# Side-chain requirements of a nanobody against UPF0235 protein DTL42_04185

The nanobody covered a largely helical surface near the C terminus of its target, the UPF0235 protein DTL42_04185 from Pirellulaceae, where aliphatic side chains lay beside glutamates. All structures were computed, and each effect reflects a model's assessment of the predicted interface, not a measurement.

Target sequence: MNVNVQPHPLGCVLEIKAQPGARKTELRGLQAGSLKVCVTEVAEKGKANKAIVNFLRKTWKLRGSQLEILSGETSSQKKLLIRNVSPEALVELLIASGVTES

Starting nanobody, numbered sequentially along its chain: EVQLVESGGGLVQPGGSLTLSCAASGFISRILVTAWYRQAPGKKRELVAGITSGGFIFYADSVKGRFTISRDNAKNSVYLQMNSLRAEDTAVYYCAAYLKLTGRRLQVEVYWGQGTLVTVSS

Backbone model:
Amino acid sequence: MNVNVQPHPLGCVLEIKAQPGARKTELRGLQAGSLKVCVTEVAEKGKANKAIVNFLRKTWKLRGSQLEILSGETSSQKKLLIRNVSPEALVELLIASGVTES
Amino acid sequence: EVQLVESGGGLVQPGGSLTLSCAASGFISRILVTAWYRQAPGKKRELVAGITSGGFIFYADSVKGRFTISRDNAKNSVYLQMNSLRAEDTAVYYCAAYLKLTGRRLQVEVYWGQGTLVTVSS
């Protein structure tokens, strides 16, 4: 299992690959170390970004203030800051969410 | 390296119970998560339950309330108590261990057991 997670002073940074306008909202495993995140919302006016953050917050039972898109707001390849979650704890959340190498 | 040996599989009637065991040996101090997966014929391998090194426990929705995962650190073993078994629980059950590798970036290696067959049939 090879996931791009880096330590950060406030928590960790996860690389994600977004797929807006999908038929359903779901996690689709890892692609080149990035977590694939599908949302039904379109990639306009931040709608997909808001949906991604909301979905991950609910999936991992985190507070909304814990999640922030650090880079790639207009790109499918994004970096997500997850506050107060260590890199190890994030891997545990990925495994608990059924994420495996695919 | 970690070696995993599953045991406890077998044939059981619907509504019955089984306990699966996963004994770990080798470099077990690096284990972040020990988990049970299952694979039925023609289906993808799916997560059943897991336990982290810190003792956090999680379950797939399909088994919540019926299956219980536990750990015995003295025996380096993880158990899956399966109650109220149904035909859809028929699968090969695999134990997996997720090990943290040292380095600048967090990398996790997964080790698999050989699997143990559980058949739920009248």
């Amino acid at each position: 299992m090879n996931v791009n997670v880096q330590p950060h002073p406030l928590g960790c940074v996860l690389e994600i690959k977004a797929q807006p306008g999908a038929r359903k909202t779901e996690l689709r495993g890892l692609q080149a170390g990035s977590l694939k995140v599908c949302v039904t919302e379109v990639a306009e006016k931040g709608k997909a970004n808001k949906a991604i953050v909301n979905f991950l917050r609910k999936t991992w039972k985190l507070r909304g203030s814990q999640l922030e898109i650090l880079s790639g707001e207009t790109s499918s390849q994004k970096k997500l800051l997850i506050r107060n979650v260590s890199p190890e704890a994030l891997v545990e959340l990925l495994i608990a969410s059924g994420v495996t190498e695919s | 390296e970690v070696q995993l040996v599953e045991s406890g599989g077998g044939l059981v009637q619907p509504g019955g119970s089984l306990t699966l065991s996963c004994a770990a040996s080798g470099f077990i101090s690096r284990i972040l998560v020990t988990a049970w997966y299952r694979q039925a014929p023609g289906k993808k391998r799916e997560l059943v339950a897991g336990i982290t090194s810190g003792g956090f426990i999680f379950y797939a929705d399909s088994v919540k309330g019926r299956f219980t995962i536990s750990r015995d650190n003295a025996k380096n073993s993880v158990y899956l108590q399966m109650n109220s078994l149904r035909a859809e629980d028929t699968a090969v059950y695999y134990c997996a261990a997720y090990l943290k590798l040292t380095g600048r970036r967090l990398q996790v290696e997964v080790y698999w057991g050989q699997g143990t067959l559980v058949t739920v049939s009248s």

Initially, CDR1 met target E88, E92 and I95, while CDR2 lay against target E92, I95 and A96. CDR3 reached target M1, P87, E88, V91 and I95, and framework L47 touched target A96. Each design was made from, and compared with, the best one so far, termed the template.

## 1. G54I

After G54I, the predicted affinity for the target was far lower. G54, in CDR2, had made no persistent contact, and the isoleucine variant could not be placed reliably on the target, so contacts offered no explanation. The starting design remained the template.

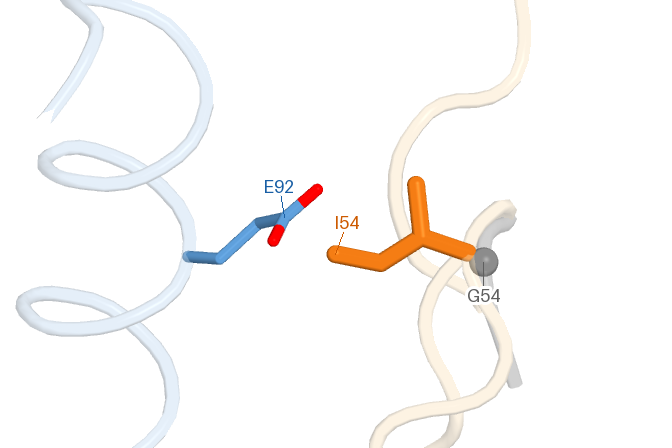
G54I overlaid on the template's pose near target E92, with the old side chain gray, the new one orange and the target blue. These views use one predicted model apiece and draw its polar contacts as dashes; only those that persist from model to model count as bonds in the text.

## 2. T52A

Given T52A, the model expected greatly improved binding. Both threonine and alanine at this CDR2 position rested against target E92, but with alanine, binder L32 also reached target V91 and binder F56 reached target E92. Removing the hydroxyl and a methyl group may have let the loops settle closer to the helix. This design became the template.

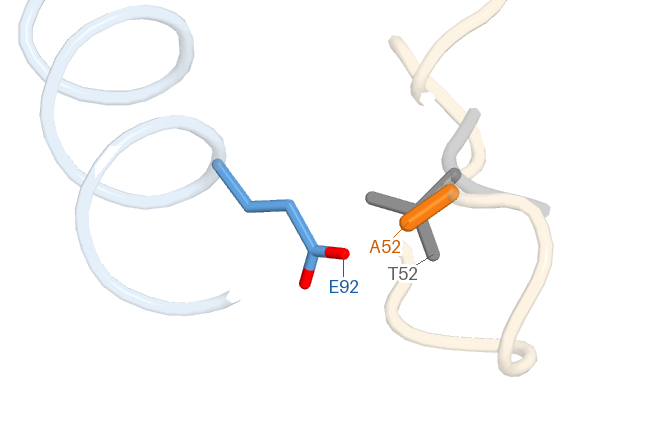
T52A beside target E92.

## 3. G54I with A52 present

With G54I engineered into the new template, the target was predicted to find it a much tighter partner. Where glycine had lacked a stable contact, isoleucine lay against target A89, E92 and L93, and its backbone hydrogen-bonded to that glutamate. The pose shifted: the backbone of binder S53 also bonded to target E92, binder V33 gained target A96, and binder L47 moved from target A96 to S97. The contacts gained in design 2 were lost.

The contrast with design 1 showed that the effect depended on binder position 52, perhaps because threonine obstructed the pose in which isoleucine fitted. T52A+G54I was carried forward.

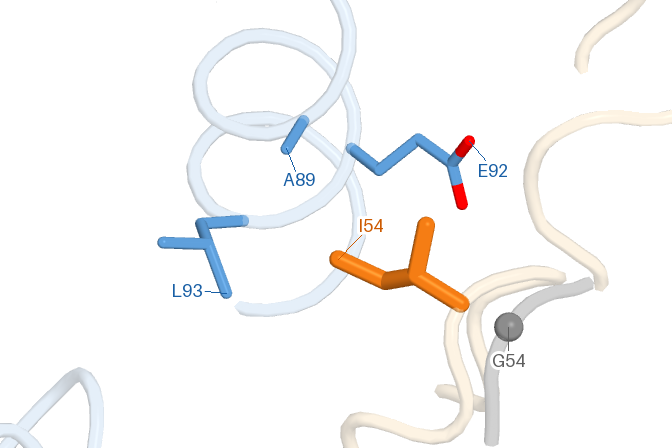
G54I with target A89, E92 and L93, the previous binder overlaid on the new pose.

## 4. G50N

For G50N, the likely result was much worse binding. G50, in CDR2, had only grazed target A96; asparagine pressed against it and hydrogen-bonded to the backbone of target I95 and A96. CDR3 gained a salt bridge and a backbone hydrogen bond, but binder V33, L47 and I57 lost their respective contacts with target A96, S97 and K61. The added bulk plausibly cost more than the new bonds returned, and glycine was kept.

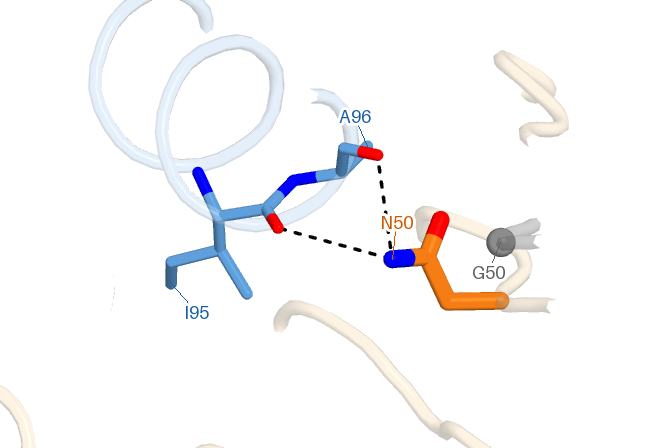
G50N with target I95 and A96.

## 5. L106V

After L106V, the computed affinity was lower. This CDR3 leucine had spanned target P87, E88 and V91, whereas valine touched only V91. Valine is also hydrophobic but is a carbon shorter, and apparently could not reach the start of the helix. The template kept leucine.

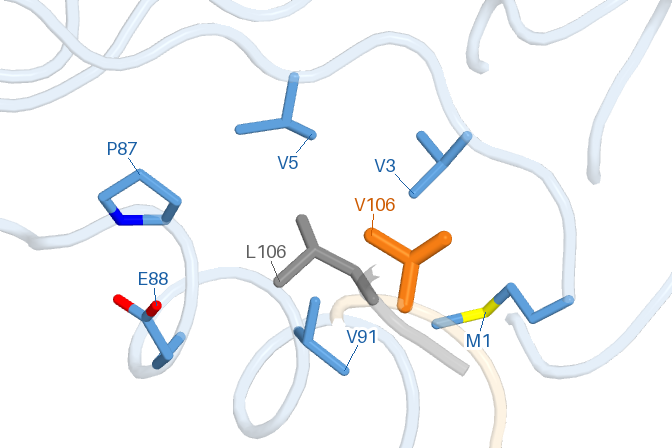
L106V amid target residues including P87, E88 and V91.

## 6. F56D

Given F56D, the model expected sharply diminished binding. In the template, this CDR2 phenylalanine lay among target T59, W60, K61, L93 and A96. Aspartate gave up that packing and brought a negative charge close to target E92, and the pose shifted. Lost nonpolar contact and repulsion probably both contributed. Gains elsewhere, including a salt bridge from binder K100 to target E88, did not compensate, and the substitution was dropped.

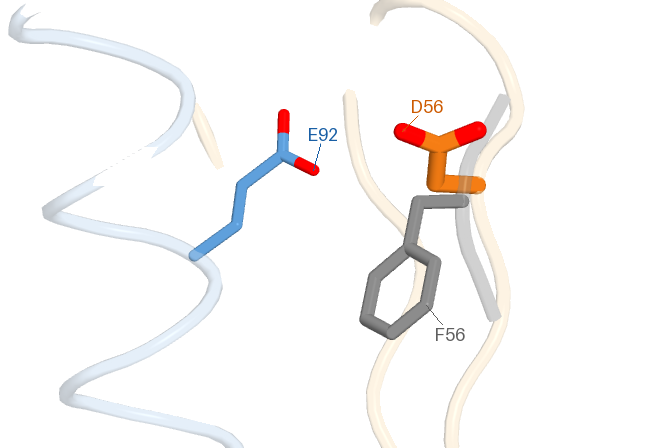
F56D near target E92, the previous binder overlaid on the new pose.

## 7. L32H

With L32H introduced, the nanobody was predicted to be a far looser partner. The CDR1 leucine had rested on target E92; histidine preserved that contact and added a hydrogen bond to it. The contacts therefore did not explain the decline, although partly burying a polar ring can cost more than one bond repays. Leucine was retained.

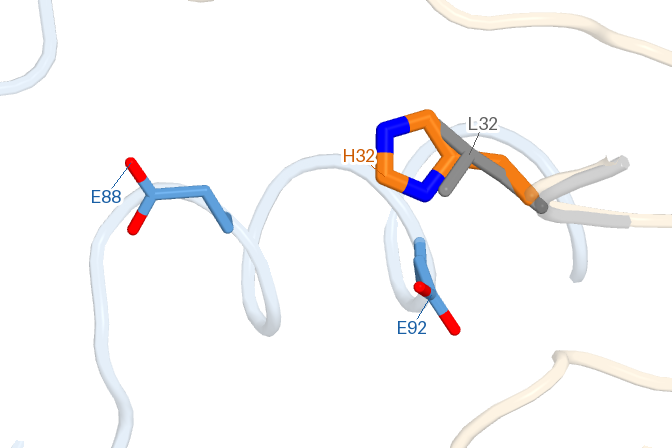
L32H with target E88 and E92.

## 8. A52H

In brief, A52H meant much worse predicted binding. Alanine had sat against target E92, and with histidine the model found no dependable arrangement of the complex. As alanine also outperformed threonine, the simplest inference was that this CDR2 position had little room. The template was unchanged.

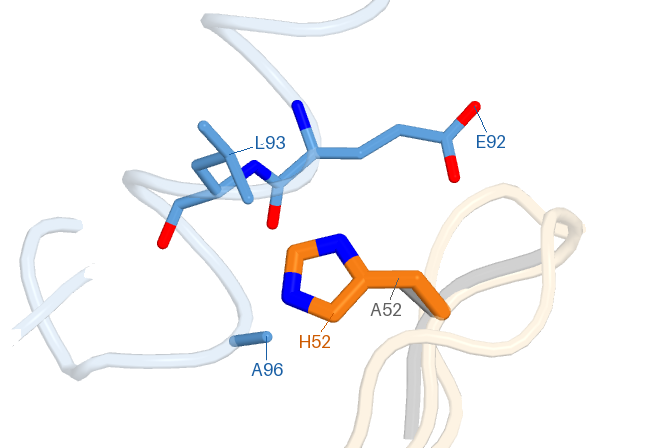
A52H overlaid on the template's pose, with target E92, L93 and A96.

## 9. I57V

After I57V, the modelled affinity was about the same. Either residue at this CDR2 position hydrogen-bonded to target K61 through its own backbone, which presumably made the missing carbon unimportant. With no clear gain, isoleucine stayed.

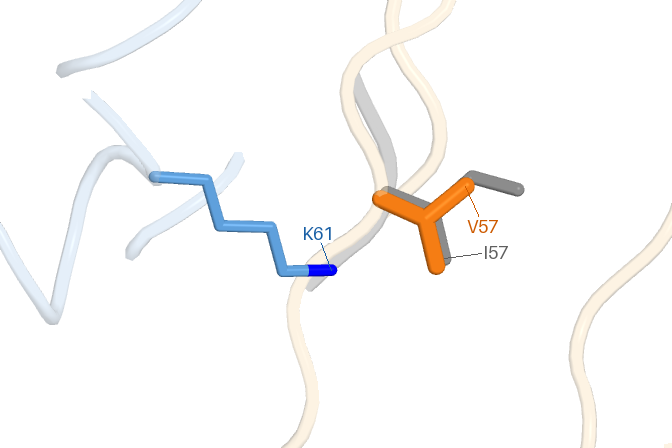
I57V beside target K61.

## 10. I54S

Given I54S, binding was expected to be diminished. Serine hydrogen-bonded to target E92 but lacked the isoleucine's packing against target A89, E92 and L93. The pose moved, and binder S53 lost its backbone bond to target E92. A small polar group seemed an incomplete replacement for the hydrophobic surface, and the template stood.

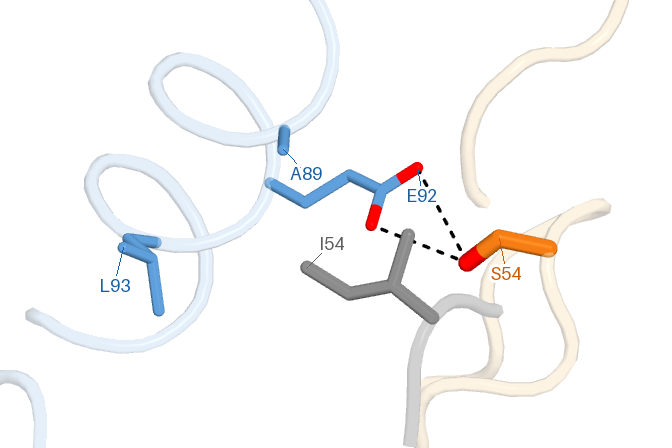
I54S with target A89, E92 and L93.

## 11. I54K

With I54K built in, the target was predicted to find the nanobody a much looser partner. Lysine might in principle have paired with target E92, yet it held no consistent contact where isoleucine had fitted against the helix. The pose shifted, again breaking the backbone bond from binder S53 to target E92. A flexible, charged side chain probably favored solvent over this partly nonpolar patch. Isoleucine was kept.

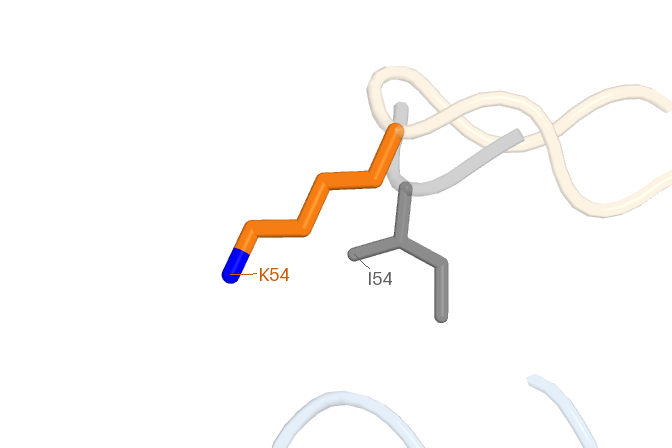
I54K, with the previous binder overlaid on the new pose and no target residue near enough to draw.

## 12. V108R

For V108R, the likely outcome was worse binding. Arginine maintained this CDR3 valine's contact with target I95, but binder L106 lost target P87 and E88, and binder I54 lost target L93. The longer, charged side chain thus appeared to act indirectly, by unsettling packing elsewhere. It was not carried forward.

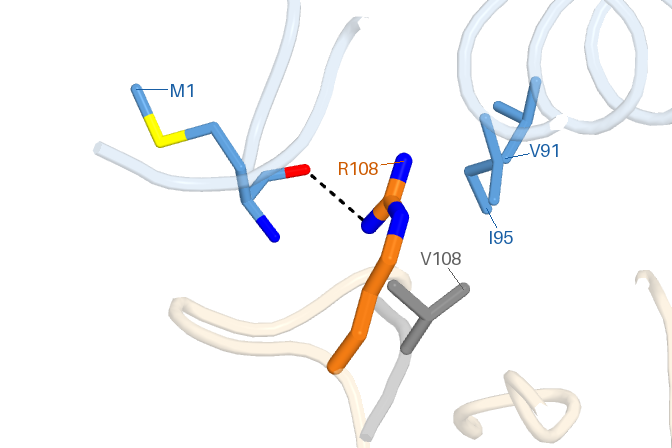
V108R with target M1, V91 and I95.

## 13. F56L

After F56L, the predicted affinity was much lower. Phenylalanine had bridged the target segment T59 to K61 and the helix bearing L93 and A96, whereas the leucine variant yielded no trustworthy pose. Hydrophobicity alone seemed insufficient without the ring's reach and flat face. The template retained phenylalanine.

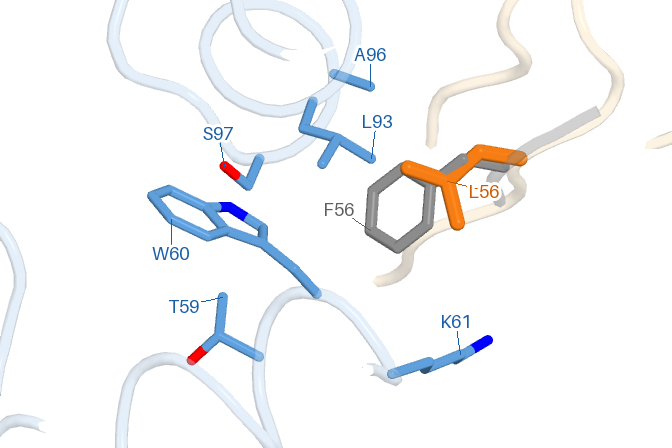
F56L overlaid on the template's pose, with target T59, W60, K61, L93, A96 and S97.

## 14. F58L

Given F58L, the model expected greatly diminished binding. This CDR2 phenylalanine had covered target A96 and S97 at the end of the helix, while leucine reached only S97. Covering the small target alanine may have required the broad ring, which was retained.

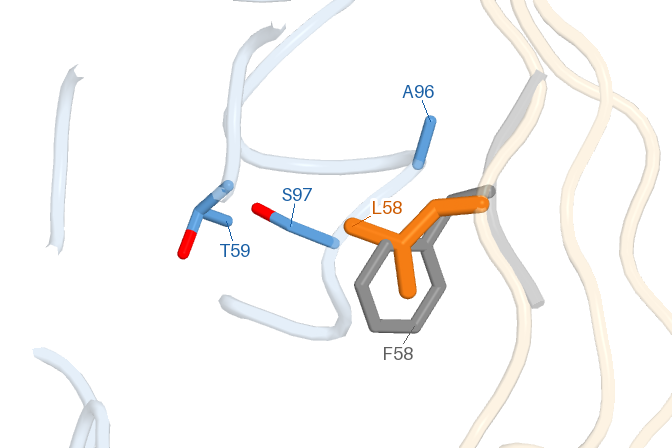
F58L with target T59, A96 and S97.

## 15. F56W

With F56W in place, the nanobody was modelled as a far looser partner. No reliable complex emerged to compare with the phenylalanine's extensive packing. Tryptophan is aromatic but may have been too large; taken with aspartate and leucine, it suggested a site selective for shape as well as nonpolar character. The substitution was set aside.

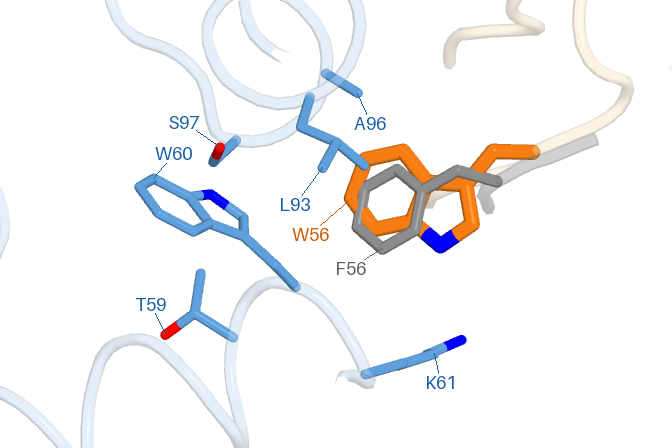
F56W with target T59, W60, K61, L93, A96 and S97.

## 16. S53P

In short, S53P was likely to make binding much worse. The CDR2 serine had hydrogen-bonded to target E92 through both backbone and hydroxyl, and the proline variant could not be positioned with confidence. Proline lacks both donors and constrains the loop, either of which could account for the loss. Serine remained.

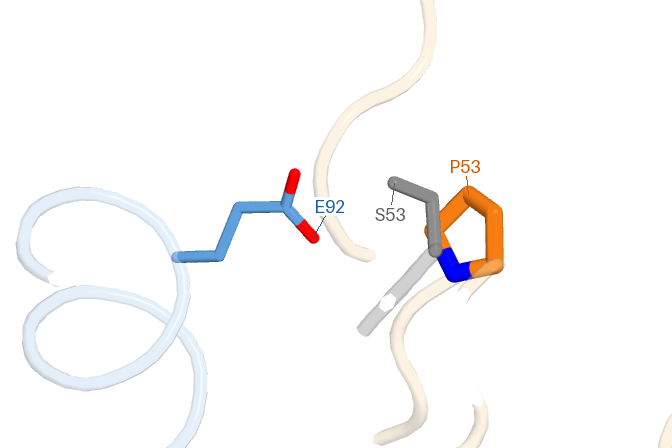
S53P overlaid on the template's pose beside target E92.

## The final design and the target's preferences

The best design was design 3, T52A+G54I, which had a confidently modelled interface and far better predicted binding than the start.

Final sequence: EVQLVESGGGLVQPGGSLTLSCAASGFISRILVTAWYRQAPGKKRELVAGIASIGFIFYADSVKGRFTISRDNAKNSVYLQMNSLRAEDTAVYYCAAYLKLTGRRLQVEVYWGQGTLVTVSS

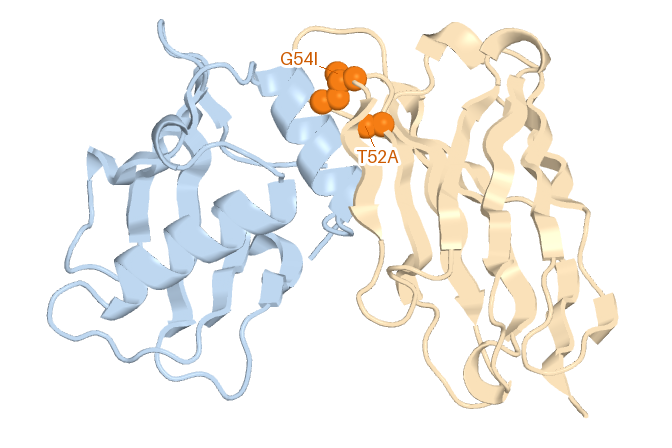
The final complex, with the target pale blue, the binder pale orange and the side chains differing from the start as orange spheres.

The predictions favored a CDR2 fitted closely around target E92: a small alanine at 52, a hydrogen-bonding serine at 53 and, provided A52 was present, a hydrophobic isoleucine at 54. They preferred phenylalanine at binder position 56, against target W60 and L93, and at 58, over target A96 and S97. Aliphatic binder residues L32, L106 and V108 supported this core along the helix, while position 57, which bonded through its backbone, tolerated valine.

The predictions disfavored added bulk at binder positions 50 and 52, proline at 53, a shorter side chain at 106, and the charged residues tried at 54, 56 and 108. New side-chain hydrogen bonds at 32, 50 and 54 all accompanied weaker predicted binding, suggesting that close fit mattered more on this surface than extra polar contacts.